# A nanobody against a Schleiferiaceae LTD domain-containing protein

A tryptophan beside a run of prolines is the landmark of this site on an LTD domain-containing protein from Schleiferiaceae. Structures and outcomes alike are computed, so every statement about binding is a prediction from a modeled interface.

Target sequence: MKIATASLIALIALSSCLKDRKLPIDQGTNPPPPPVRDTVSLLQSNTLRINELVASSSNLSDEFGQNSDWVEIFNPSNTSWVKVTAGKTFLSDSKGNPTKYAFTRDWYIPPRGFLIVFCNSRSSEGQFINTSFGLSSAGEDFVISFQESPSSPLVRVDEMSYAPYDFTKSIGLRPDGTGTTYYEMVMTPNAPNQ

Starting nanobody: QVQLQESGGGLVQAGGSLRLSCAASAAGGIIQYMGWYRQAPGKERAAAAAAFSDGDTDAADSVKGRFTISRDNAKNTVYLQMNSLKPEDTAVYYCAAAVNSLVPRFYWGQGTQVTVSS

Modelled complex:
């Protein structure tokens, strides 16, 4: 007969905010925030600039642990985001073959933002962009091109040629995204050219 | 990895003011962009205001003249001064940052609720 009073009060306070709070969005990826202004996805001349280039003696390791040649692509807009669209945006080391490497992912570059591309012949887009070609220390070209559809004209978004230079340095535009003259400078990946 | 911490949300009467802040943890990269976004019930997340690394700012048309964004680069902190608040400003407000460390990467805060009563 009777009575063990077990107090079964386990107060589990479930969060009352489960329905009212959005779950965290994936962090550290390149999905865009919604922009304040429209994102530019129809690339034209100078929508992106070849801002800095290192063709030898790179100071920067790729995701495979190798110091690799690199190019810094720059969005010169103060206000507009640029979308690099998979399958429509191309990189090349030759003006005569402007579509050598096609982007396989969408990338979004904020106003005044940079996108480093490794020219390491790995042909993949994982943590970073890895082209299907390397850069020659003997000099060559670099080309960014865009094609809205296979029947559309190919747009040369930006292009440049370089000759052998002091390979302890980079060559780049100064100020960022300005003009067409490339200067030898201290390597400044992800930073304003100096 | 950058983390963003919002504060300053709450309940306010229409016509009132709130000031939101968002502090970014130290990161191995340049913060090229910080912005405020909001998501009202049943709506998609939308941009409200943006601050760029060169000191330029922008704001959505729906909040121009009422919301002012400012940025303290030394503290990696962005503020949203919200004046003349309306019930339609009721939303979860999210801070976001674009951090360049070789490539741009985007980070979001957890959000702070702003409720404007009529």
């Amino acid at each position: 007969m009777k009575i063990a009073t077990a107090s079964l009060i386990a107060l589990i306070a479930l969060s009352s905010c489960l329905k009212d709070r959005k779950l965290p969005i994936d962090q550290g990826t390149n999905p865009p925030p919604p922009p304040v202004r429209d994102t530019v996805s129809l690339l034209q001349s100078n929508t992106l600039r070849i801002n800095e280039l290192v063709a030898s003696s790179s100071n920067l390791s790729d995701e495979f642990g190798q110091n690799s040649d690199w190019v810094e692509i720059f969005n010169p807009s103060n206000t507009s985001w640029v979308k690099v669209t998979a399958g429509k945006t191309f990189l090349s080391d030759s003006k005569g073959n402007p579509t050598k490497y096609a982007f396989t992912r969408d990338w979004y570059i904020p106003p005044r933002g940079f996108l480093i591309v490794f020219c390491n012949s790995r042909s993949s887009e994982g943590q970073f962009i890895n082209t299907s070609f390397g850069l020659s220390s003997a000099g060559e070209d670099f080309v960014i091109s865009f094609q809205e559809s296979p029947s559309s004209p190919l747009v040369r978004v930006d292009e440049m040629s370089y000759a052998p230079y002091d390979f302890t340095k980079s060559i780049g535009l100064r100020p960022d995204g300005t003009g067409t003259t490339y200067y030898e400078m201290v390597m400044t990946p992800n930073a304003p050219n100096q | 990895q950058v983390q963003l911490q919002e504060s300053g949300g709450g309940l306010v009467q229409a016509g009132g003011s709130l000031r939101l802040s968002c502090a970014a943890s130290a990161a191995g990269g340049i913060i090229q962009y910080m912005g405020w976004y909001r998501q009202a019930p049943g709506k998609e997340r939308a941009a409200a205001a943006a601050a760029f690394s060169d000191g330029d700012t922008d704001a959505a048309d729906s909040v121009k003249g009422r919301f002012t964004i400012s940025r303290d680069n030394a503290k990696n902190t962005v503020y949203l001064q919200m004046n003349s608040l309306k019930p339609e400003d009721t939303a979860v407000y999210y801070c976001a940052a674009a951090v360049n460390s070789l490539v741009p990467r985007f980070y979001w805060g957890q959000g702070t609720q702003v409720t404007v009563s009529s």

Numbering is sequential along each chain, not by an antibody scheme. All mutations are in the binder and are made on the running best, initially the starting nanobody.

## The proline run and its flanks

Ala59→Leu replaces a CDR2 residue that grazes target Val36. In the model, this variant looks like a worse binder than the running best. Leucine finds no steady contact and some packing elsewhere is lost, perhaps because its branched shape fits poorly.

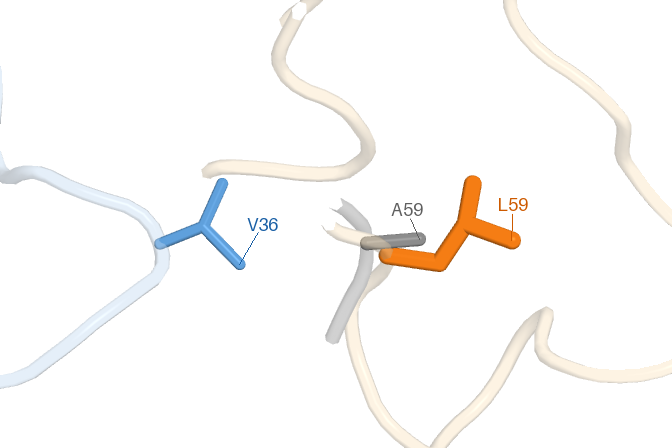
Ala59→Leu near target Val36, with the old side chain gray, the new one orange and target residues blue. Throughout, dashed lines are the polar contacts of just the one model drawn; some don't hold up in repeat predictions, and the text doesn't count them.

Phe106→Tyr alters a CDR3 ring lying against target Asn30 through Pro33, Trp81 and Tyr108. We'd expect stronger binding, and this becomes the running best. Tyrosine keeps that packing and hydrogen-bonds to the backbone of target Tyr108, so its hydroxyl probably anchors the ring.

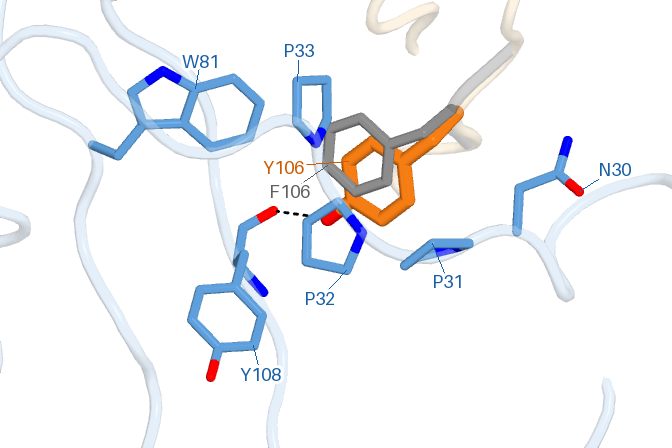
Phe106→Tyr among target Asn30 through Pro33, Trp81 and Tyr108, with the old binder laid onto the new pose.

Asp56→Ser changes a CDR2 residue that brushes target Asn78. The change seems to hurt predicted binding badly. Serine makes equally faint contact, but the pose shifts and binder Tyr33 and Tyr37 lose contacts with the prolines. The local contacts don't explain why.

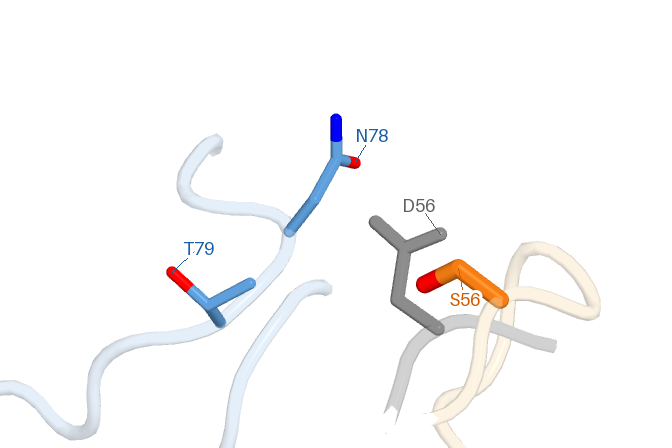
Asp56→Ser beside target Asn78 and Thr79.

Asp54→Gln, Ala97→Leu, Asn100→Tyr and Tyr106→Phe come together. Asp54 and Ala97 skim target Asn78 and Pro33, Asn100 bonds to Phe114 and Asn190, and Tyr106 lies along the prolines. Predicted binding should weaken sharply. The model cannot place this variant reliably, and no mutation can be singled out.

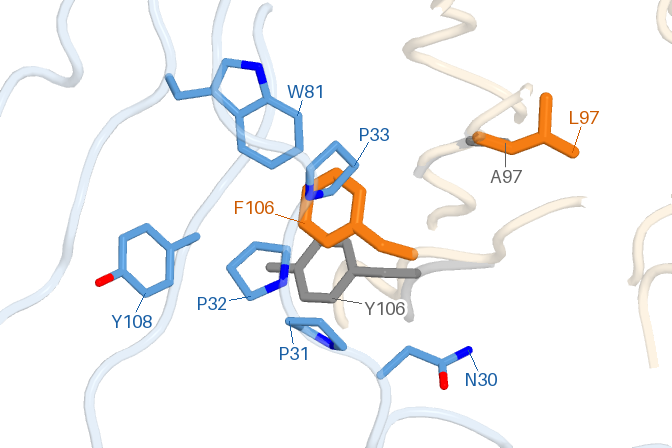
Tyr106→Phe and Ala97→Leu near target Asn30 through Pro33, Trp81 and Tyr108, with the variant laid onto the earlier pose.

## The CDRs across the strands and loops

Gly29→Leu, Ile30→Thr, Ser101→Thr and Arg105→Glu span CDR1 and CDR3. Gly29 has no steady partner, Ile30 rests on the target near Ala191, Ser101 grazes Phe128 and Asn190, and Arg105 meets Gln27, Gly28 and the Gln127 backbone. The variant looks like a far worse binder in the model. The pose moves, and of the new residues only Thr101 holds the target, at Asn190. The charge reversal at 105 is a plausible but unisolated cause.

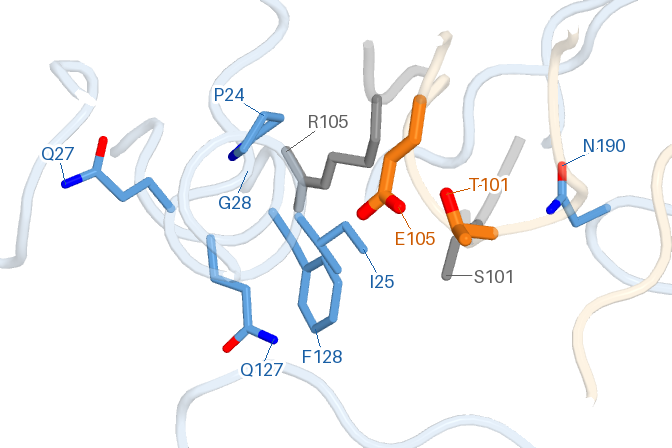
Arg105→Glu and Ser101→Thr near target Gln27, Gly28, Gln127, Phe128 and Asn190.

Phe52→Thr, Asp56→Ser, Asn100→Gly and Leu102→Ile span CDR2 and CDR3. Phe52 touches target Thr79 and Pro111, Asp56 brushes Asn78, Asn100 holds Phe114 and Asn190, and Leu102 sits among Leu60, Ile116, Phe118 and Phe128. We'd expect stronger binding, and all four carry forward.

Thr52 meets target Pro111 and Arg112, Ser56 hydrogen-bonds to Asn78, and Ile102 keeps most of the hydrophobic packing. Gly100 gives up target Phe114, whose backbone now bonds to binder Gln32. No mutation earns the credit alone, and Ser56, unfavorable by itself, appears to depend on its context.

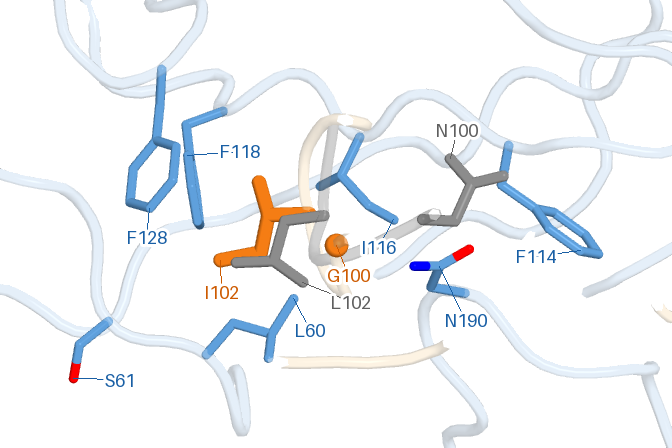
Leu102→Ile and Asn100→Gly near target Leu60, Phe114, Ile116, Phe118, Phe128 and Asn190.

Ile30→Leu, Asp54→Trp, Asp58→Gln and Tyr107→Ser are combined next. Ile30 touches target Asn190, the aspartates form salt bridges with Arg112 and Arg37 respectively, and Tyr107 covers Gln27 and Gly28. The combination seems to hurt predicted binding greatly. Trp54 finds target Phe114 and Pro192 in a shifted pose, but Ser107 has little contact and both salt bridges vanish, which likely contributes.

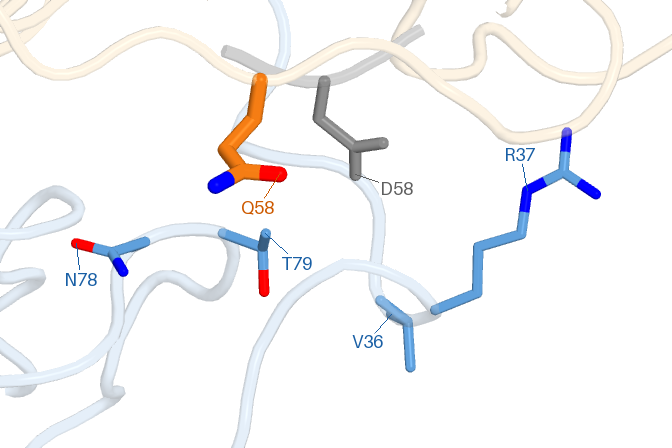
Asp58→Gln near target Val36, Arg37, Asn78 and Thr79.

Ala59→Met revisits a residue whose backbone now hydrogen-bonds to target Arg37. Modeled binding should strengthen, making this the running best. The backbone bond persists, and binder Tyr33 gains a hydrogen bond to target Trp81. The benefit may be indirect, with flexible methionine settling where leucine, in an earlier background, did not.

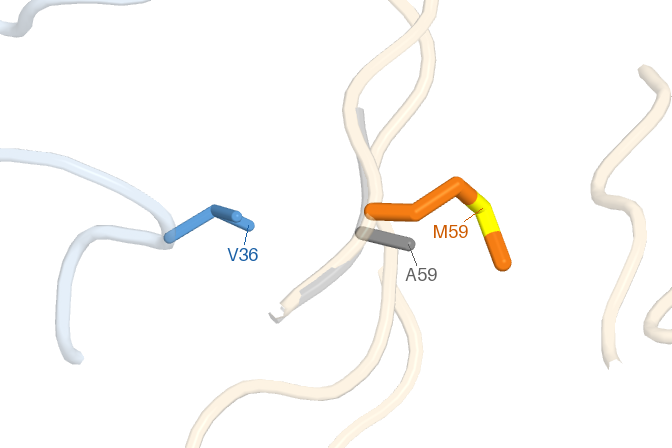
Ala59→Met near target Val36.

Gly100→His adds a side chain where there is now no steady contact. The variant looks like a worse binder in the model. Histidine lies against target Pro110, Gly113 and Phe114 and bonds to the Phe114 backbone, while the backbone bond to Asn190 passes from binder Ser101 to Ile102. The ring may gain its contacts by straining the loop.

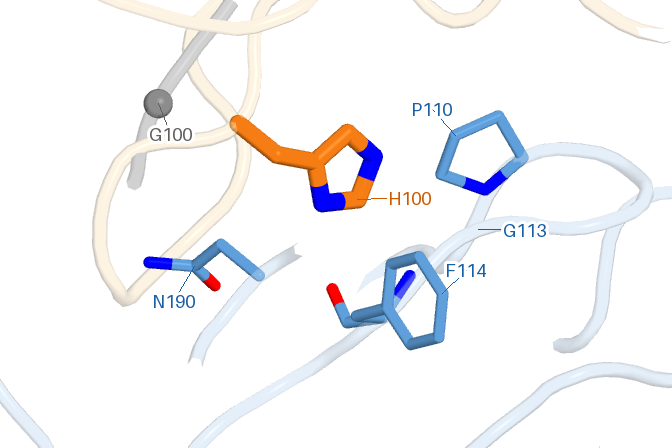
Gly100→His among target Pro110, Gly113, Phe114 and Asn190.

## The arginines and Asn190

Ser53→Asp alters a CDR2 residue that just reaches target Arg112. We'd expect weaker binding. Aspartate forms no salt bridge, and binder Tyr33 and Met59 lose their bonds to target Trp81 and Arg37. A second negative charge beside binder Asp54 may unsettle the loop.

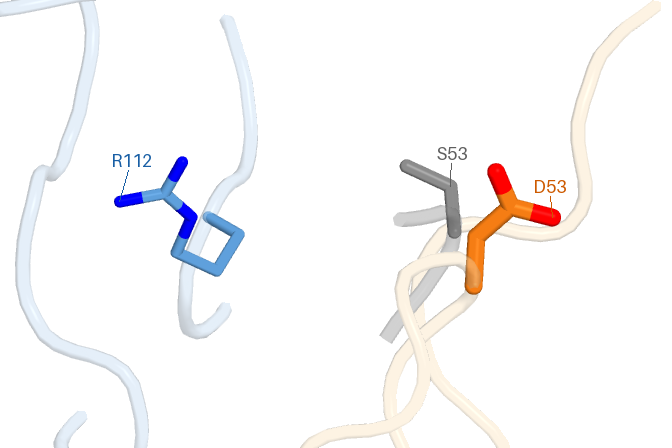
Ser53→Asp near target Arg112.

Asp58→Ser replaces a residue that pairs with target Arg37 and touches Val36 and Thr79. The change seems to hurt predicted binding. Serine only skims target Asn78 and Thr79, and binder Tyr37 comes off the prolines. The lost charge pair probably helps seat this side of the nanobody.

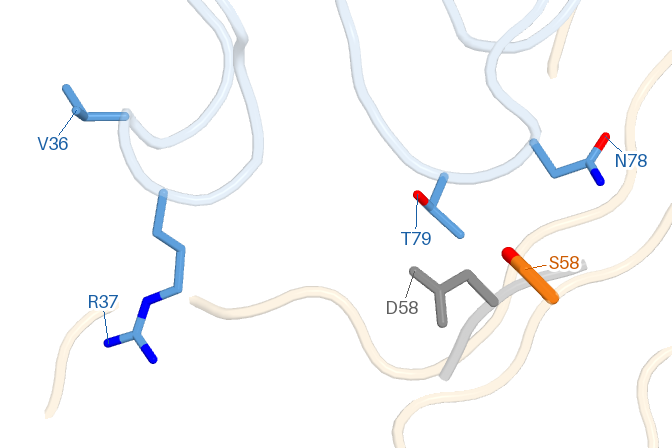
Asp58→Ser near target Val36, Arg37, Asn78 and Thr79.

Ser101→Gln changes a residue whose backbone bonds to target Asn190. Modeled binding should stay about the same, so Ser101 remains. Glutamine keeps the bond, which may explain the tolerance, and added bonds to Asn190 from binder Gln32 and Gly100 bring no clear benefit.

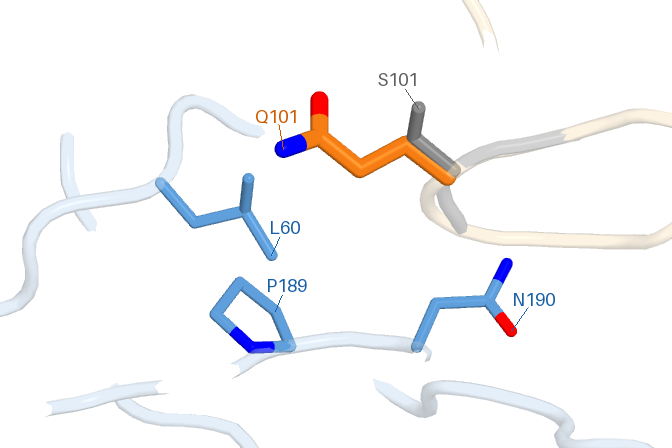
Ser101→Gln near target Leu60, Pro189 and Asn190.

## Around Trp81 and Arg112

Tyr33→Phe removes the hydroxyl from a CDR1 residue that hydrogen-bonds to target Trp81 and rests on Trp81, Pro110 and Pro111. The variant looks like a worse binder in the model. Phenylalanine keeps the packing but loses the bond, suggesting that the hydroxyl matters.

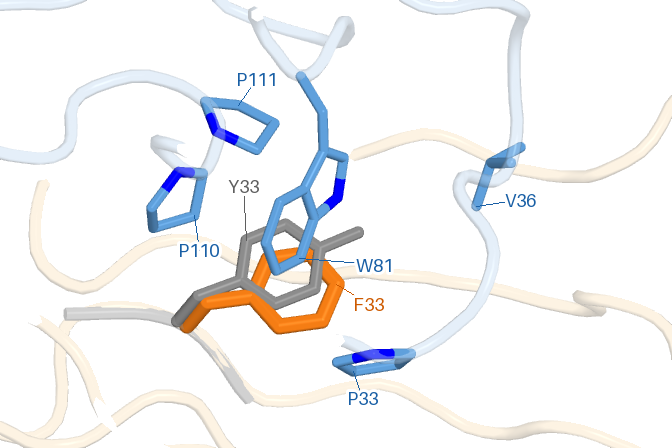
Tyr33→Phe near target Trp81, Pro110 and Pro111.

Thr52→Asp, Asp54→Tyr, Ser101→Glu and Ile102→Val are applied together. Thr52 and Asp54 engage target Arg112, Ser101 bonds to Asn190, and Ile102 nestles against Ile116, Phe118 and Phe128. We'd expect far weaker binding. No dependable pose emerges, so the lost charge partner and the smaller hydrophobic side chain are only suspects.

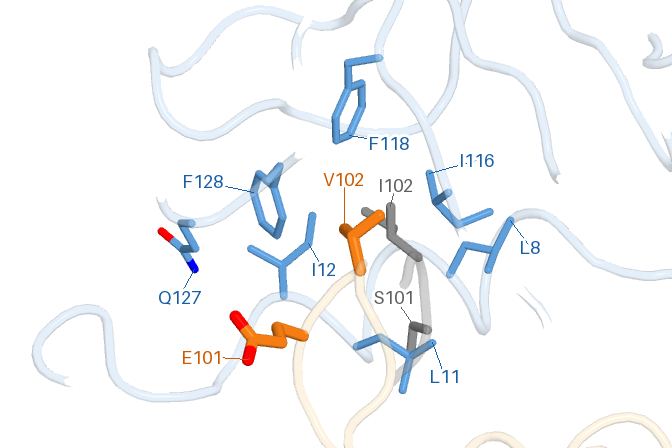
Ile102→Val and Ser101→Glu with target Ile116, Phe118, Gln127 and Phe128.

Tyr33→Ala removes the whole ring from its seat on target Trp81, Pro110 and Pro111. The change seems to hurt predicted binding severely, leaving no reliable pose. Since phenylalanine costs less, the ring's packing appears central to the interface.

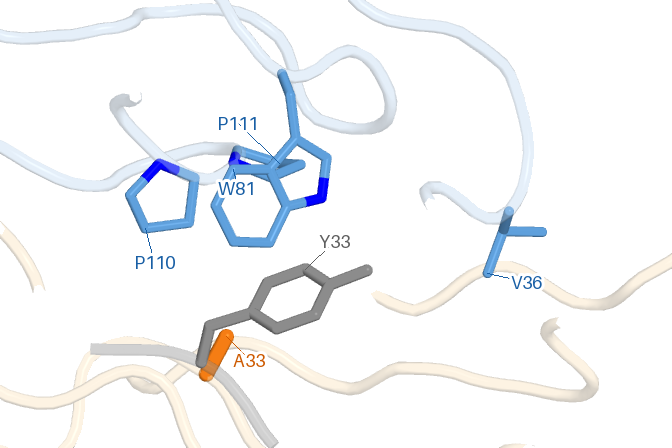
Tyr33→Ala near target Trp81, Pro110 and Pro111, with the variant laid onto the earlier pose.

Thr52→Asn changes a residue resting on target Pro111 and Arg112. Modeled binding should be essentially unchanged, and Thr52 stays. Asparagine keeps both contacts and bonds to the backbone of target Asn78, perhaps offsetting the loss of binder Tyr33's bond to Trp81.

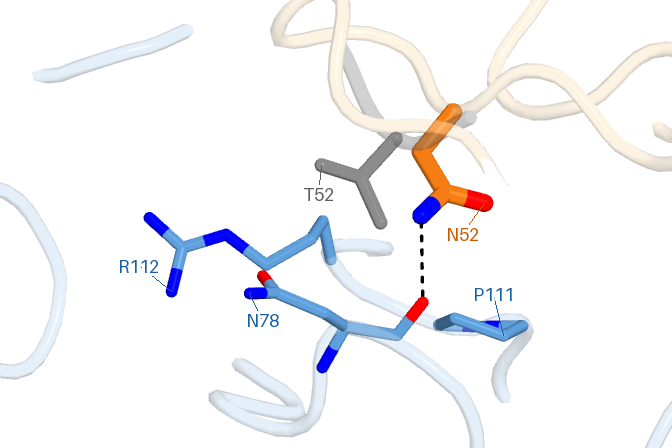
Thr52→Asn among target Asn78, Pro111 and Arg112.

Tyr106→Trp enlarges the ring that covers target Asn30 through Pro33 and Trp81 and bonds to the Tyr108 backbone. The variant looks like a worse binder in the model. Tryptophan loses that bond and the packing on Asn30 and Pro31, and its backbone pairs with target Gly28 and Thr29, as phenylalanine's does. Extra aromatic surface apparently cannot replace the hydroxyl.

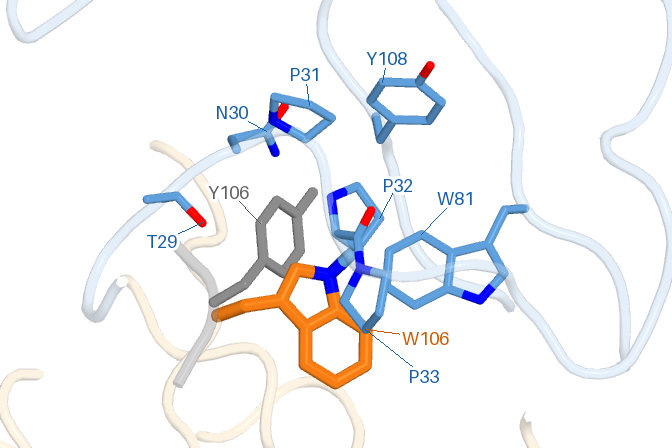
Tyr106→Trp near target Asn30 through Pro33, Trp81 and Tyr108.

Asp54→Glu lengthens the side chain paired with target Arg112. We'd expect weaker binding. The salt bridge survives, but glutamate comes close to target Asp176, and binder Met59 and Asp61 lose their links to Arg37. The longer reach probably brings charge repulsion.

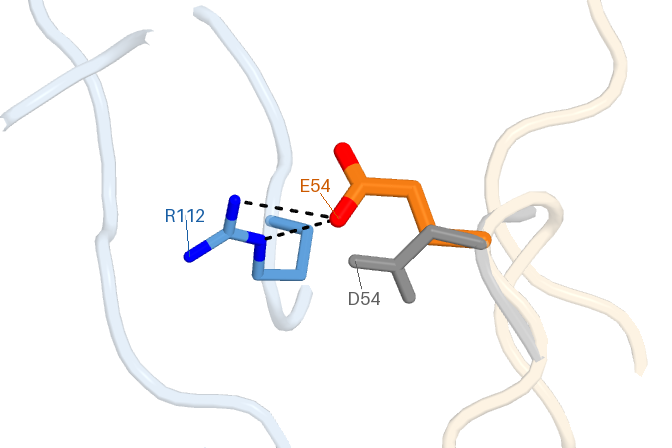
Asp54→Glu beside target Arg112, with the old binder laid onto the new pose.

## The whole interface

The best design carries Phe52→Thr, Asp56→Ser, Ala59→Met, Asn100→Gly, Leu102→Ile and Phe106→Tyr. It is predicted to bind far better than the starting nanobody, with a confidently modeled interface.

Final nanobody: QVQLQESGGGLVQAGGSLRLSCAASAAGGIIQYMGWYRQAPGKERAAAAAATSDGSTDMADSVKGRFTISRDNAKNTVYLQMNSLKPEDTAVYYCAAAVGSIVPRYYWGQGTQVTVSS

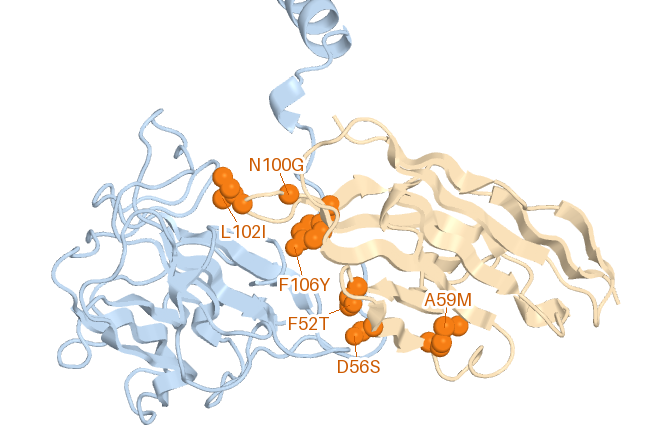
The final complex, with the target pale blue, the binder pale orange and side chains that differ from the start as orange spheres.

The predictions favor tyrosines at binder positions 33 and 106, whose rings cover target Trp81 and nearby prolines while their hydroxyls add hydrogen bonds. They also favor aspartates at 54 and 58, facing target Arg112 and Arg37. Binder Ile102 and Val103 supply hydrophobic packing around target Phe128, though neither is tested alone. Methionine suits position 59, while 52 accepts threonine or asparagine and 101 accepts serine or glutamine.

The predictions disfavor losing either tyrosine hydroxyl and, above all, the ring at 33. They also argue against aspartate at 53, a longer acid at 54, an uncharged residue at 58, leucine at 59 and a bulky ring at 100.